An arginine stood out in an otherwise largely hydrophobic site on the target, an HTH arsR-type domain-containing protein from Pseudomonadota. Among leucines and other side chains suited to packing, it offered a positive charge and a partner for hydrogen bonds.

Target sequence: MLQMRPYKHPAASELLLERVLYALSDSIRLDIVRHLARVECATCGELDGGRPKSTVSHHFKVLREAGLVLTESTGTTLMNTLRRADIEARFPGLLSAILSQGAPTAGKAAAKKSQGEVKAR

The starting minibinder, 71 residues long: SEEDEKRKAKIFAKFEKKVNKLAKKAEKKGDERYLKLLEVAYNAAKNSAPHNEPDGYEVIADTIIKLLEAQ

Folding the sequences together gives this model.
């Protein structure tokens, strides 16, 4: 059971469509959201895509302030999850539409990647 | 693909028409907050096109319109 929230998160009643849409209008943030939908829970390091810490930190701040991501401490680790239920309750259909057409797995299987489909991972 | 990009451009043009109609209505009411929301929605749809296949893009665009109309 997660116990601590080192960052501020909007309550579900405080979610704003404009903030959610802004947060989802960036390719890096979209990749993060789709990745979290697949793995349920991940550290920022697992989601950074090899990018600088300041860039990744900014993107998570935007996602948290929009109410898309919940960041919690579990012992010594900061873990991120999607607030899927909260977003779907306030903006029905939006997140499911984005996730139903989502990109393939970002993976552990880099050595086994096929050359055939350049747009999939 | 070139066909995918043409199809997404058509989806966006349809989306843009609907946003413009909502904007004209909001302008007559002086609803500045709603006009700002429409601007954010326009940019979100525009920026999301390169990252989605045409079928998925159409669902996203249609969903945004439904949410805008429910506001």
């Amino acid at each position: 059971m997660l116990q601590m929230r080192p960052y501020k998160h909007p309550a579900a009643s405080e979610l704003l469509l404009e903030r959610v849409l802004y947060a989802l209008s960036d390719s890096i943030r979209l990749d993060i959201v789709r990745h979290l939908a697949r793995v349920e829970c991940a550290t920022c390091g697992e989601l950074d895509g090899g990018r600088p810490k300041s860039t990744v930190s900014h993107h998570f701040k935007v996602l948290r302030e929009a109410g898309l991501v919940l960041t919690e401490s579990t012992g010594t680790t900061l873990m991120n999850t999607l607030r899927r239920a909260d977003i779907e309750a306030r903006f029905p259909g939006l997140l499911s539409a984005i996730l139903s057409q989502g990109a393939p797995t970002a993976g552990k299987a880099a050595a086994k990647k096929s050359q055939g489909e350049v747009k999939a991972r | 693909s070139e066909e995918d990009e043409k199809r997404k451009a058509k989806i966006f043009a349809k989306f843009e028409k609907k946003v413009n109609k909502l904007a004209k209505k909001a302008e007559k009411k002086g609803d500045e907050r709603y006009l700002k929301l429409l601007e954010v929605a326009y940019n979100a749809a525009k920026n999301s096109a390169p990252h989605n296949e045409p079928d998925g893009y159409e669902v996203i665009a249609d969903t945004i319109i439904k949410l805008l109309e429910a506001q």

That arginine, target R34, formed a hydrogen bond with N52, in the loop between the binder's second and third helices. The binder's second helix lay along target L17, E18, L21 and Y22, while its third shared those leucines and also covered target F91, G93, L94, A97 and I98.

Every structure here was predicted, and every verdict on binding was computed from those structures, not measured. Each mutant was made from the best design so far, called the template, and compared with it. All swaps were in the binder.

## Mutant 1: Q71V

The binder bearing Q71V underperformed the template in the prediction. Q71, the binder's last residue, had rested against target L17, and with valine there the binder could not be placed reliably. Valine is more hydrophobic than glutamine but also shorter, so it may have lacked the reach.

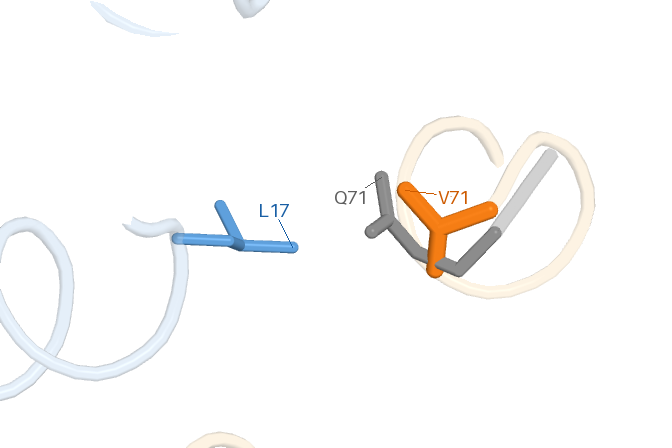
Q71V laid onto the template's pose near target L17, with the old side chain in gray, the new one in orange and target residues in blue. Each close-up shows one of several predicted models, with close polar atoms joined by dashes; some don't hold up in repeat predictions, and the text doesn't count them.

## Mutant 2: L37Y

L37Y led to a predicted loss of affinity. On the binder's second helix, L37 had packed against target L17 and E18, whereas the mutant found no dependable binding position. A rigid ring with a polar tip probably fitted this spot less well than leucine.

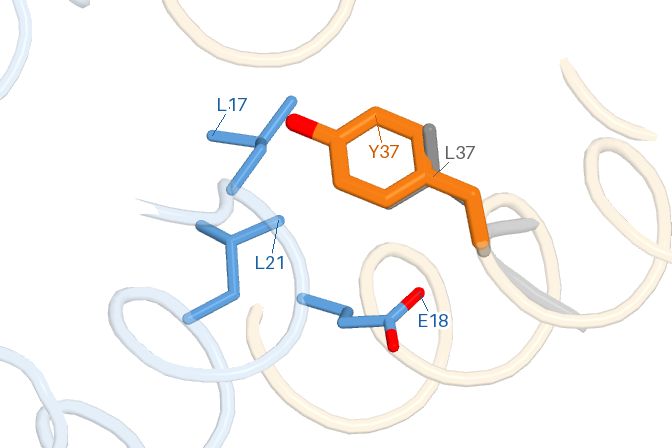
L37Y overlaid on the template's pose, beside target L17, E18 and L21.

## Mutant 3: R33V/A44V

The R33V/A44V mutant was expected to bind more weakly than the template. In the second helix, binder R33 had only grazed target L16, while A44 sat against target L21. The new complex was too uncertain to show what replaced these contacts. Valine branches close to the backbone and suits helices less well than either original residue, so either swap could have been responsible.

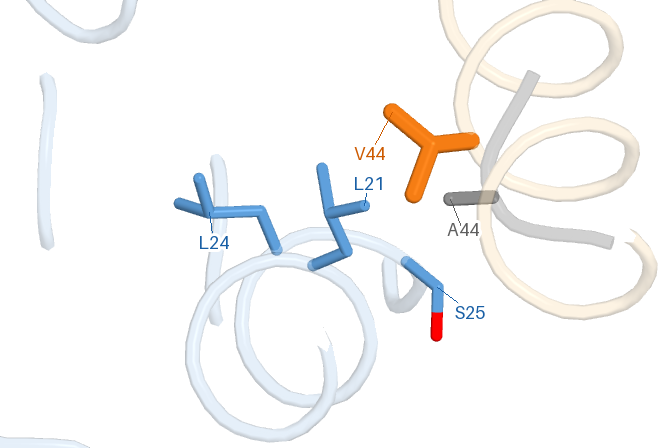
A44V with target L21, L24 and S25.

## Mutant 4: I64N

According to the prediction, I64N made the binder worse at holding the target. I64 had reached from the binder's third helix to target L21, and no convincing arrangement emerged with asparagine. Burying an amide against leucine takes it away from water without supplying new hydrogen bonds, a likely reason for the loss.

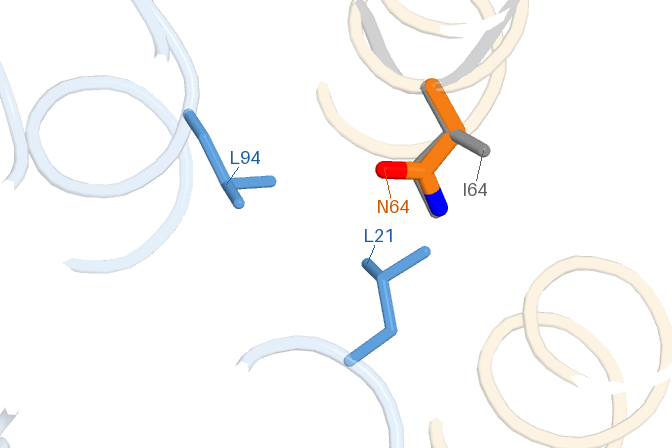
I64N superimposed on the template's pose, with target L21 and L94.

## Mutant 5: A44G/L67F

A44G/L67F weakened modelled binding to the target. Binder A44 had touched target L21, and L67, on the third helix, had nestled among target L17, F91 and L94. The mutant's placement was uncertain. Glycine may have loosened the second helix, or phenylalanine may have crowded the hydrophobic cluster, but this pair alone could not separate the two.

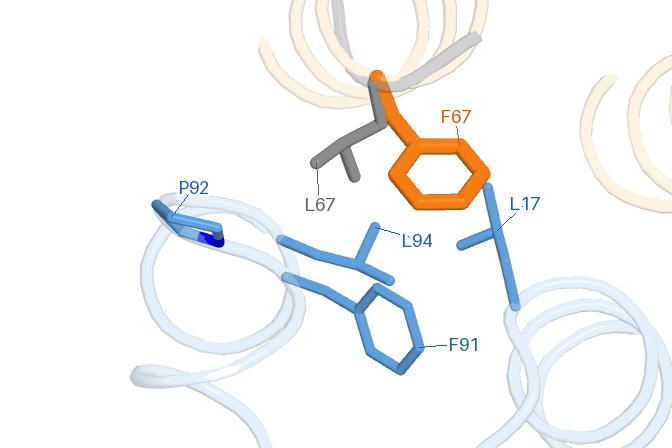
L67F set onto the template's pose among target L17, F91, P92 and L94.

## Mutant 6: E53W

In the computed complex, E53W was an affinity-reducing change. E53, in the binder's loop, had made no lasting contact with the target, yet the tryptophan mutant could not be positioned with confidence. The contacts did not explain this result.

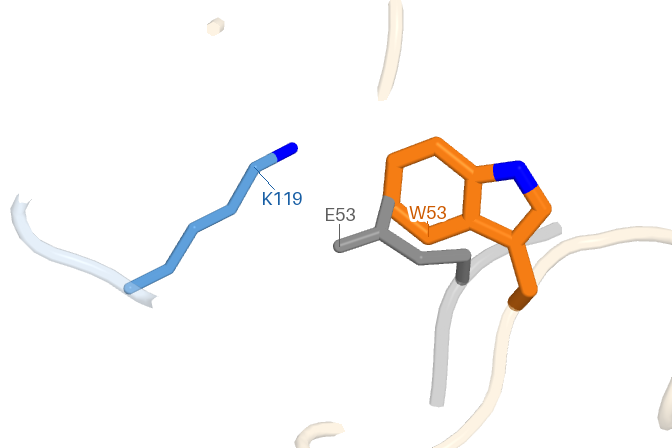
E53W laid onto the template's pose, with target K119.

## Mutant 7: L67W

The binder carrying L67W fell short of the template in predicted binding. Leucine's fit against target L17, F91 and L94 gave way to an ill-defined complex. Because this swap came alone, it suggested more directly that binder position 67 had little room for a large aromatic ring, however hydrophobic.

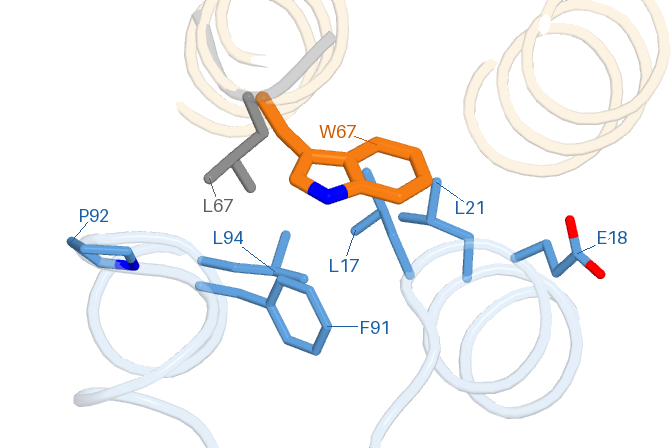
L67W overlaid on the template's pose, with target L17, E18, L21, F91, P92 and L94.

## Mutant 8: L37D/A41M

L37D/A41M brought a drop in predicted affinity. Along the second helix, binder L37 had leaned on target L17 and E18, and A41 had just brushed target L21. The mutant yielded no trustworthy complex. Aspartate would remove hydrophobic surface and put a negative charge near target E18, while methionine might need more space than alanine left, so either could have hurt. The starting design remained the template.

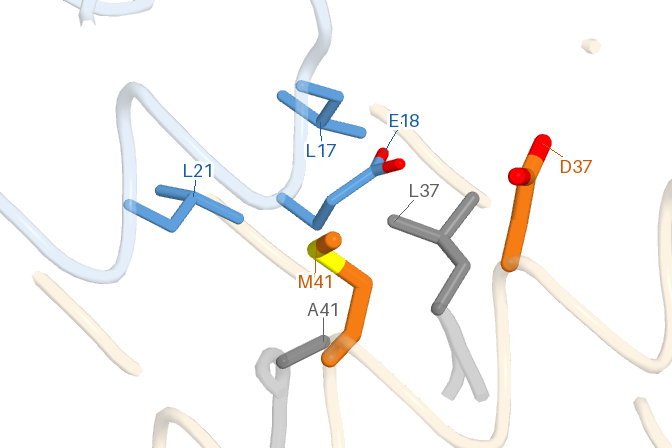
L37D/A41M with target L17, E18 and L21.

## Mutant 9: V59E

The V59E mutant was predicted to bind far more strongly than the template. On the third helix, binder V59 had packed against target A97. Glutamate kept that contact and added a hydrogen bond to target S100. Its carbon stem could apparently do valine's job while its carboxylate reached a polar neighbor of the hydrophobic patch. V59E was carried forward in the new template.

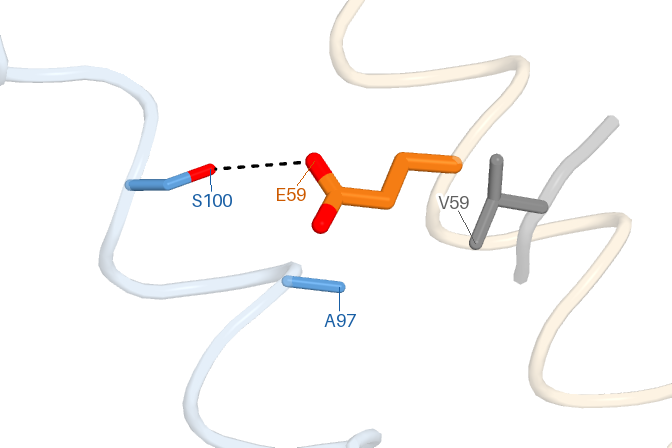
V59E beside target A97 and S100.

## Mutant 10: N52G

By the prediction, N52G left the binder far worse at holding the target. In the current template, loop residue N52 hydrogen-bonded to target R34 and lay against target Q101. Glycine, having no side chain, kept neither contact. Their loss, perhaps together with a floppier loop, probably accounted for the large drop.

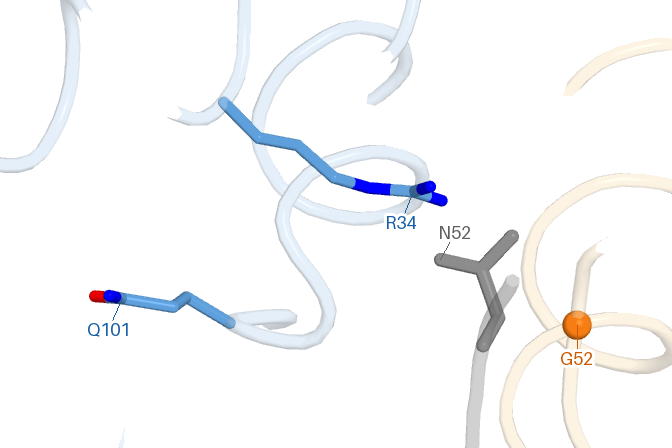
N52G with target R34 and Q101.

## Mutant 11: N52Y/E53G

N52Y/E53G left predicted binding about unchanged. Binder Y52 exchanged asparagine's contacts with target R34 and Q101 for packing against target L30 and I98, while G53 lost the backbone hydrogen bond that E53 had made to target Q101. The binder also shifted, and its H51 met target L30. New hydrophobic packing may have roughly paid for the lost hydrogen bonds. This mutant was not adopted.

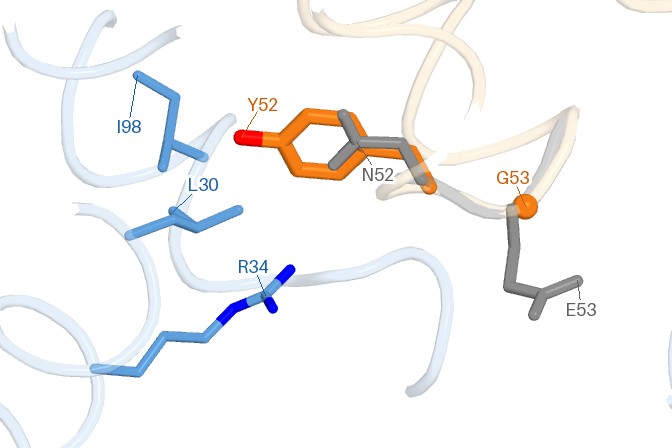
N52Y/E53G with the template laid onto the new pose, showing target L30, R34 and I98.

## Mutant 12: S48L/N52Y

In the modelled complex, S48L/N52Y was a strongly affinity-enhancing change. S48, on the binder's second helix, had had no consistent partner, but leucine reached target S25 and I98. Binder Y52 gave up the hydrogen bond to target R34, packed against target L30, I98 and Q101, and hydrogen-bonded to the backbone of I98. Binder H51 again picked up target L30.

The two larger side chains appeared to extend the hydrophobic interface around target I98, with tyrosine supplying both a broad ring and a polar tip. Neither swap was tested alone, and the previous mutant also carried E53G, so the credit belonged to the pair. Both joined V59E in the template.

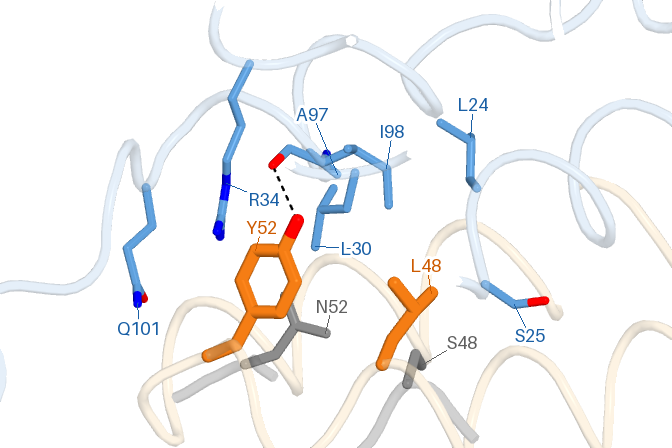
S48L/N52Y among target L24, S25, L30, R34, A97, I98 and Q101.

## Mutant 13: L37Y/T63L

The binder bearing L37Y/T63L was computed to underperform the template by a wide margin. Y37 still touched target E18 but lost target L17, whereas L63, on the third helix, kept threonine's contacts with target G93 and L94. Elsewhere, binder R33 lost the salt bridge it had by now formed with target E18, binder V40 parted from target L21, and binder Y52 from target L30.

The added bulk may have disturbed the fit along the whole interface. L37Y had already done harm alone, making it a natural suspect, although T63L could have contributed.

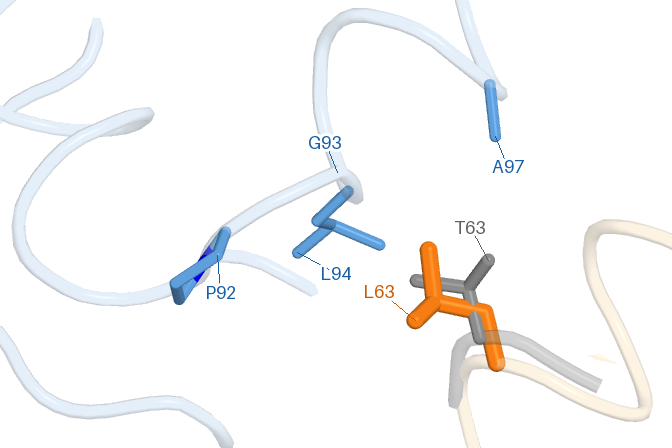
T63L with target P92, G93, L94 and A97.

## Mutant 14: R33Y/D55V

R33Y/D55V gave roughly the same predicted affinity as the template. Binder Y33 replaced the salt bridge to target E18 with a hydrogen bond and packing against the same residue, plausibly an even trade. On the third helix, D55 had lacked a steady contact, and valine only skimmed target Q101. Binder L48 also lost touch with target S25. Neither swap was kept.

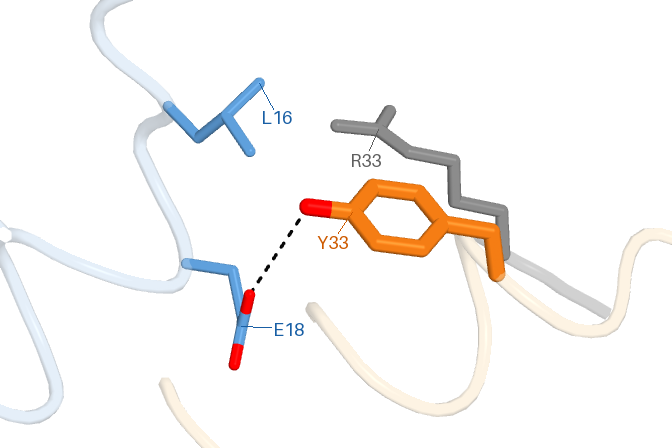
R33Y beside target L16 and E18.

## Mutant 15: R7K/E53T

The R7K/E53T mutant was expected to bind on par with the template. Position 7, on the binder's first helix, did not engage the target with either residue. Binder E53 had packed against target Q101 and A109 and made a backbone hydrogen bond to Q101, which threonine scarcely reached. Binder Y52 also lost its packing against Q101 but gained a hydrogen bond to target R34, which may have compensated. The template stayed as it was.

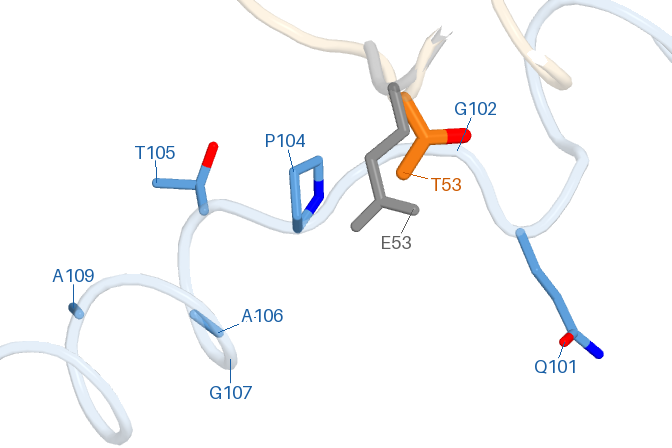
E53T with target Q101, G102, P104, T105, A106, G107 and A109.

## Mutant 16: S1G/D55E

According to the prediction, S1G/D55E made the binder neither appreciably better nor worse at holding the target. The binder's first residue and position 55 had no persistent target contact before or after, which probably explained the indifference. These swaps were left behind.

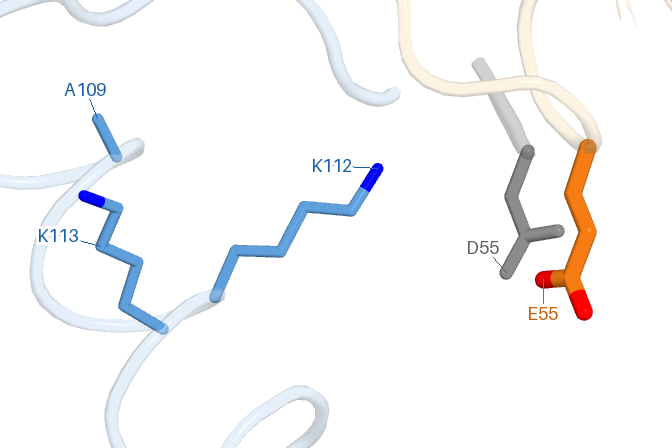
D55E with target A109, K112 and K113.

## Mutant 17: A44G

A44G left modelled binding essentially unchanged. Alanine's packing against target L21 disappeared, and glycine made only a glancing contact with target S25. The methyl group thus seemed dispensable in this template. That pointed toward L67F as the trouble in A44G/L67F, though only tentatively, since the templates differed. A44G was not retained.

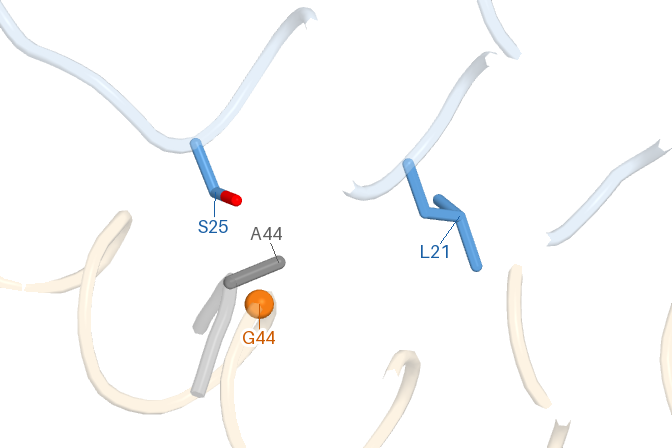
A44G beside target L21 and S25.

## What this target wanted from a binder

The best design overall was S48L/N52Y/V59E. It had a confidently modelled interface and was predicted to bind far better than the starting design.

Final sequence: SEEDEKRKAKIFAKFEKKVNKLAKKAEKKGDERYLKLLEVAYNAAKNLAPHYEPDGYEEIADTIIKLLEAQ

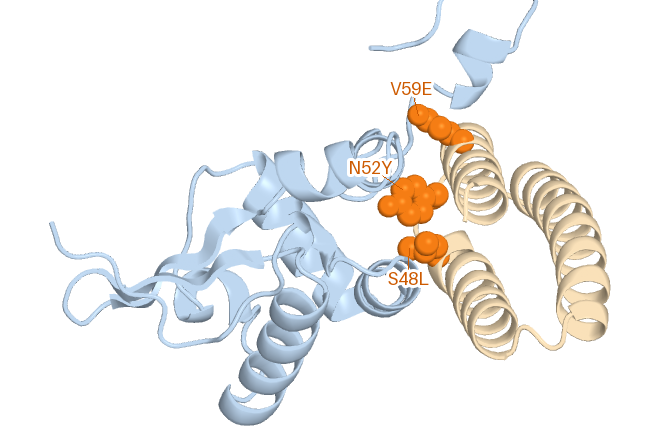
The whole final complex, with the target in pale blue, the binder in pale orange and the side chains changed by S48L/N52Y/V59E as orange spheres.

The predictions favored an aliphatic core, with binder L37, V40, I64 and L67 covering the surface around target L17, L21, F91 and L94. They also favored extending it with leucine at 48 and tyrosine at 52, which together reached target S25, L30, I98 and Q101. At binder position 59 they strongly preferred glutamate to valine. Its packing against target A97 persisted in the final model, but its hydrogen bond to target S100 was not evident there, so that bond may not have been the whole explanation.

There was some freedom elsewhere in the binder. Arginine or tyrosine at 33 could engage target E18, position 44 accepted alanine or glycine, and mutants altered at 1, 7 or 55 fared much like their template.

The predictions argued against aromatic bulk at binder positions 37 and 67, asparagine at 64, glycine at 52, tryptophan at 53 and valine at 71. Aspartate at 37, methionine at 41, valine at 33 or 44 and leucine at 63 appeared only in losing pairs, so the case against each was less certain. Overall, the predictions favored keeping the core side chains hydrophobic and about their original size, and adding packing and hydrogen bonds at the edge near target A97 and I98.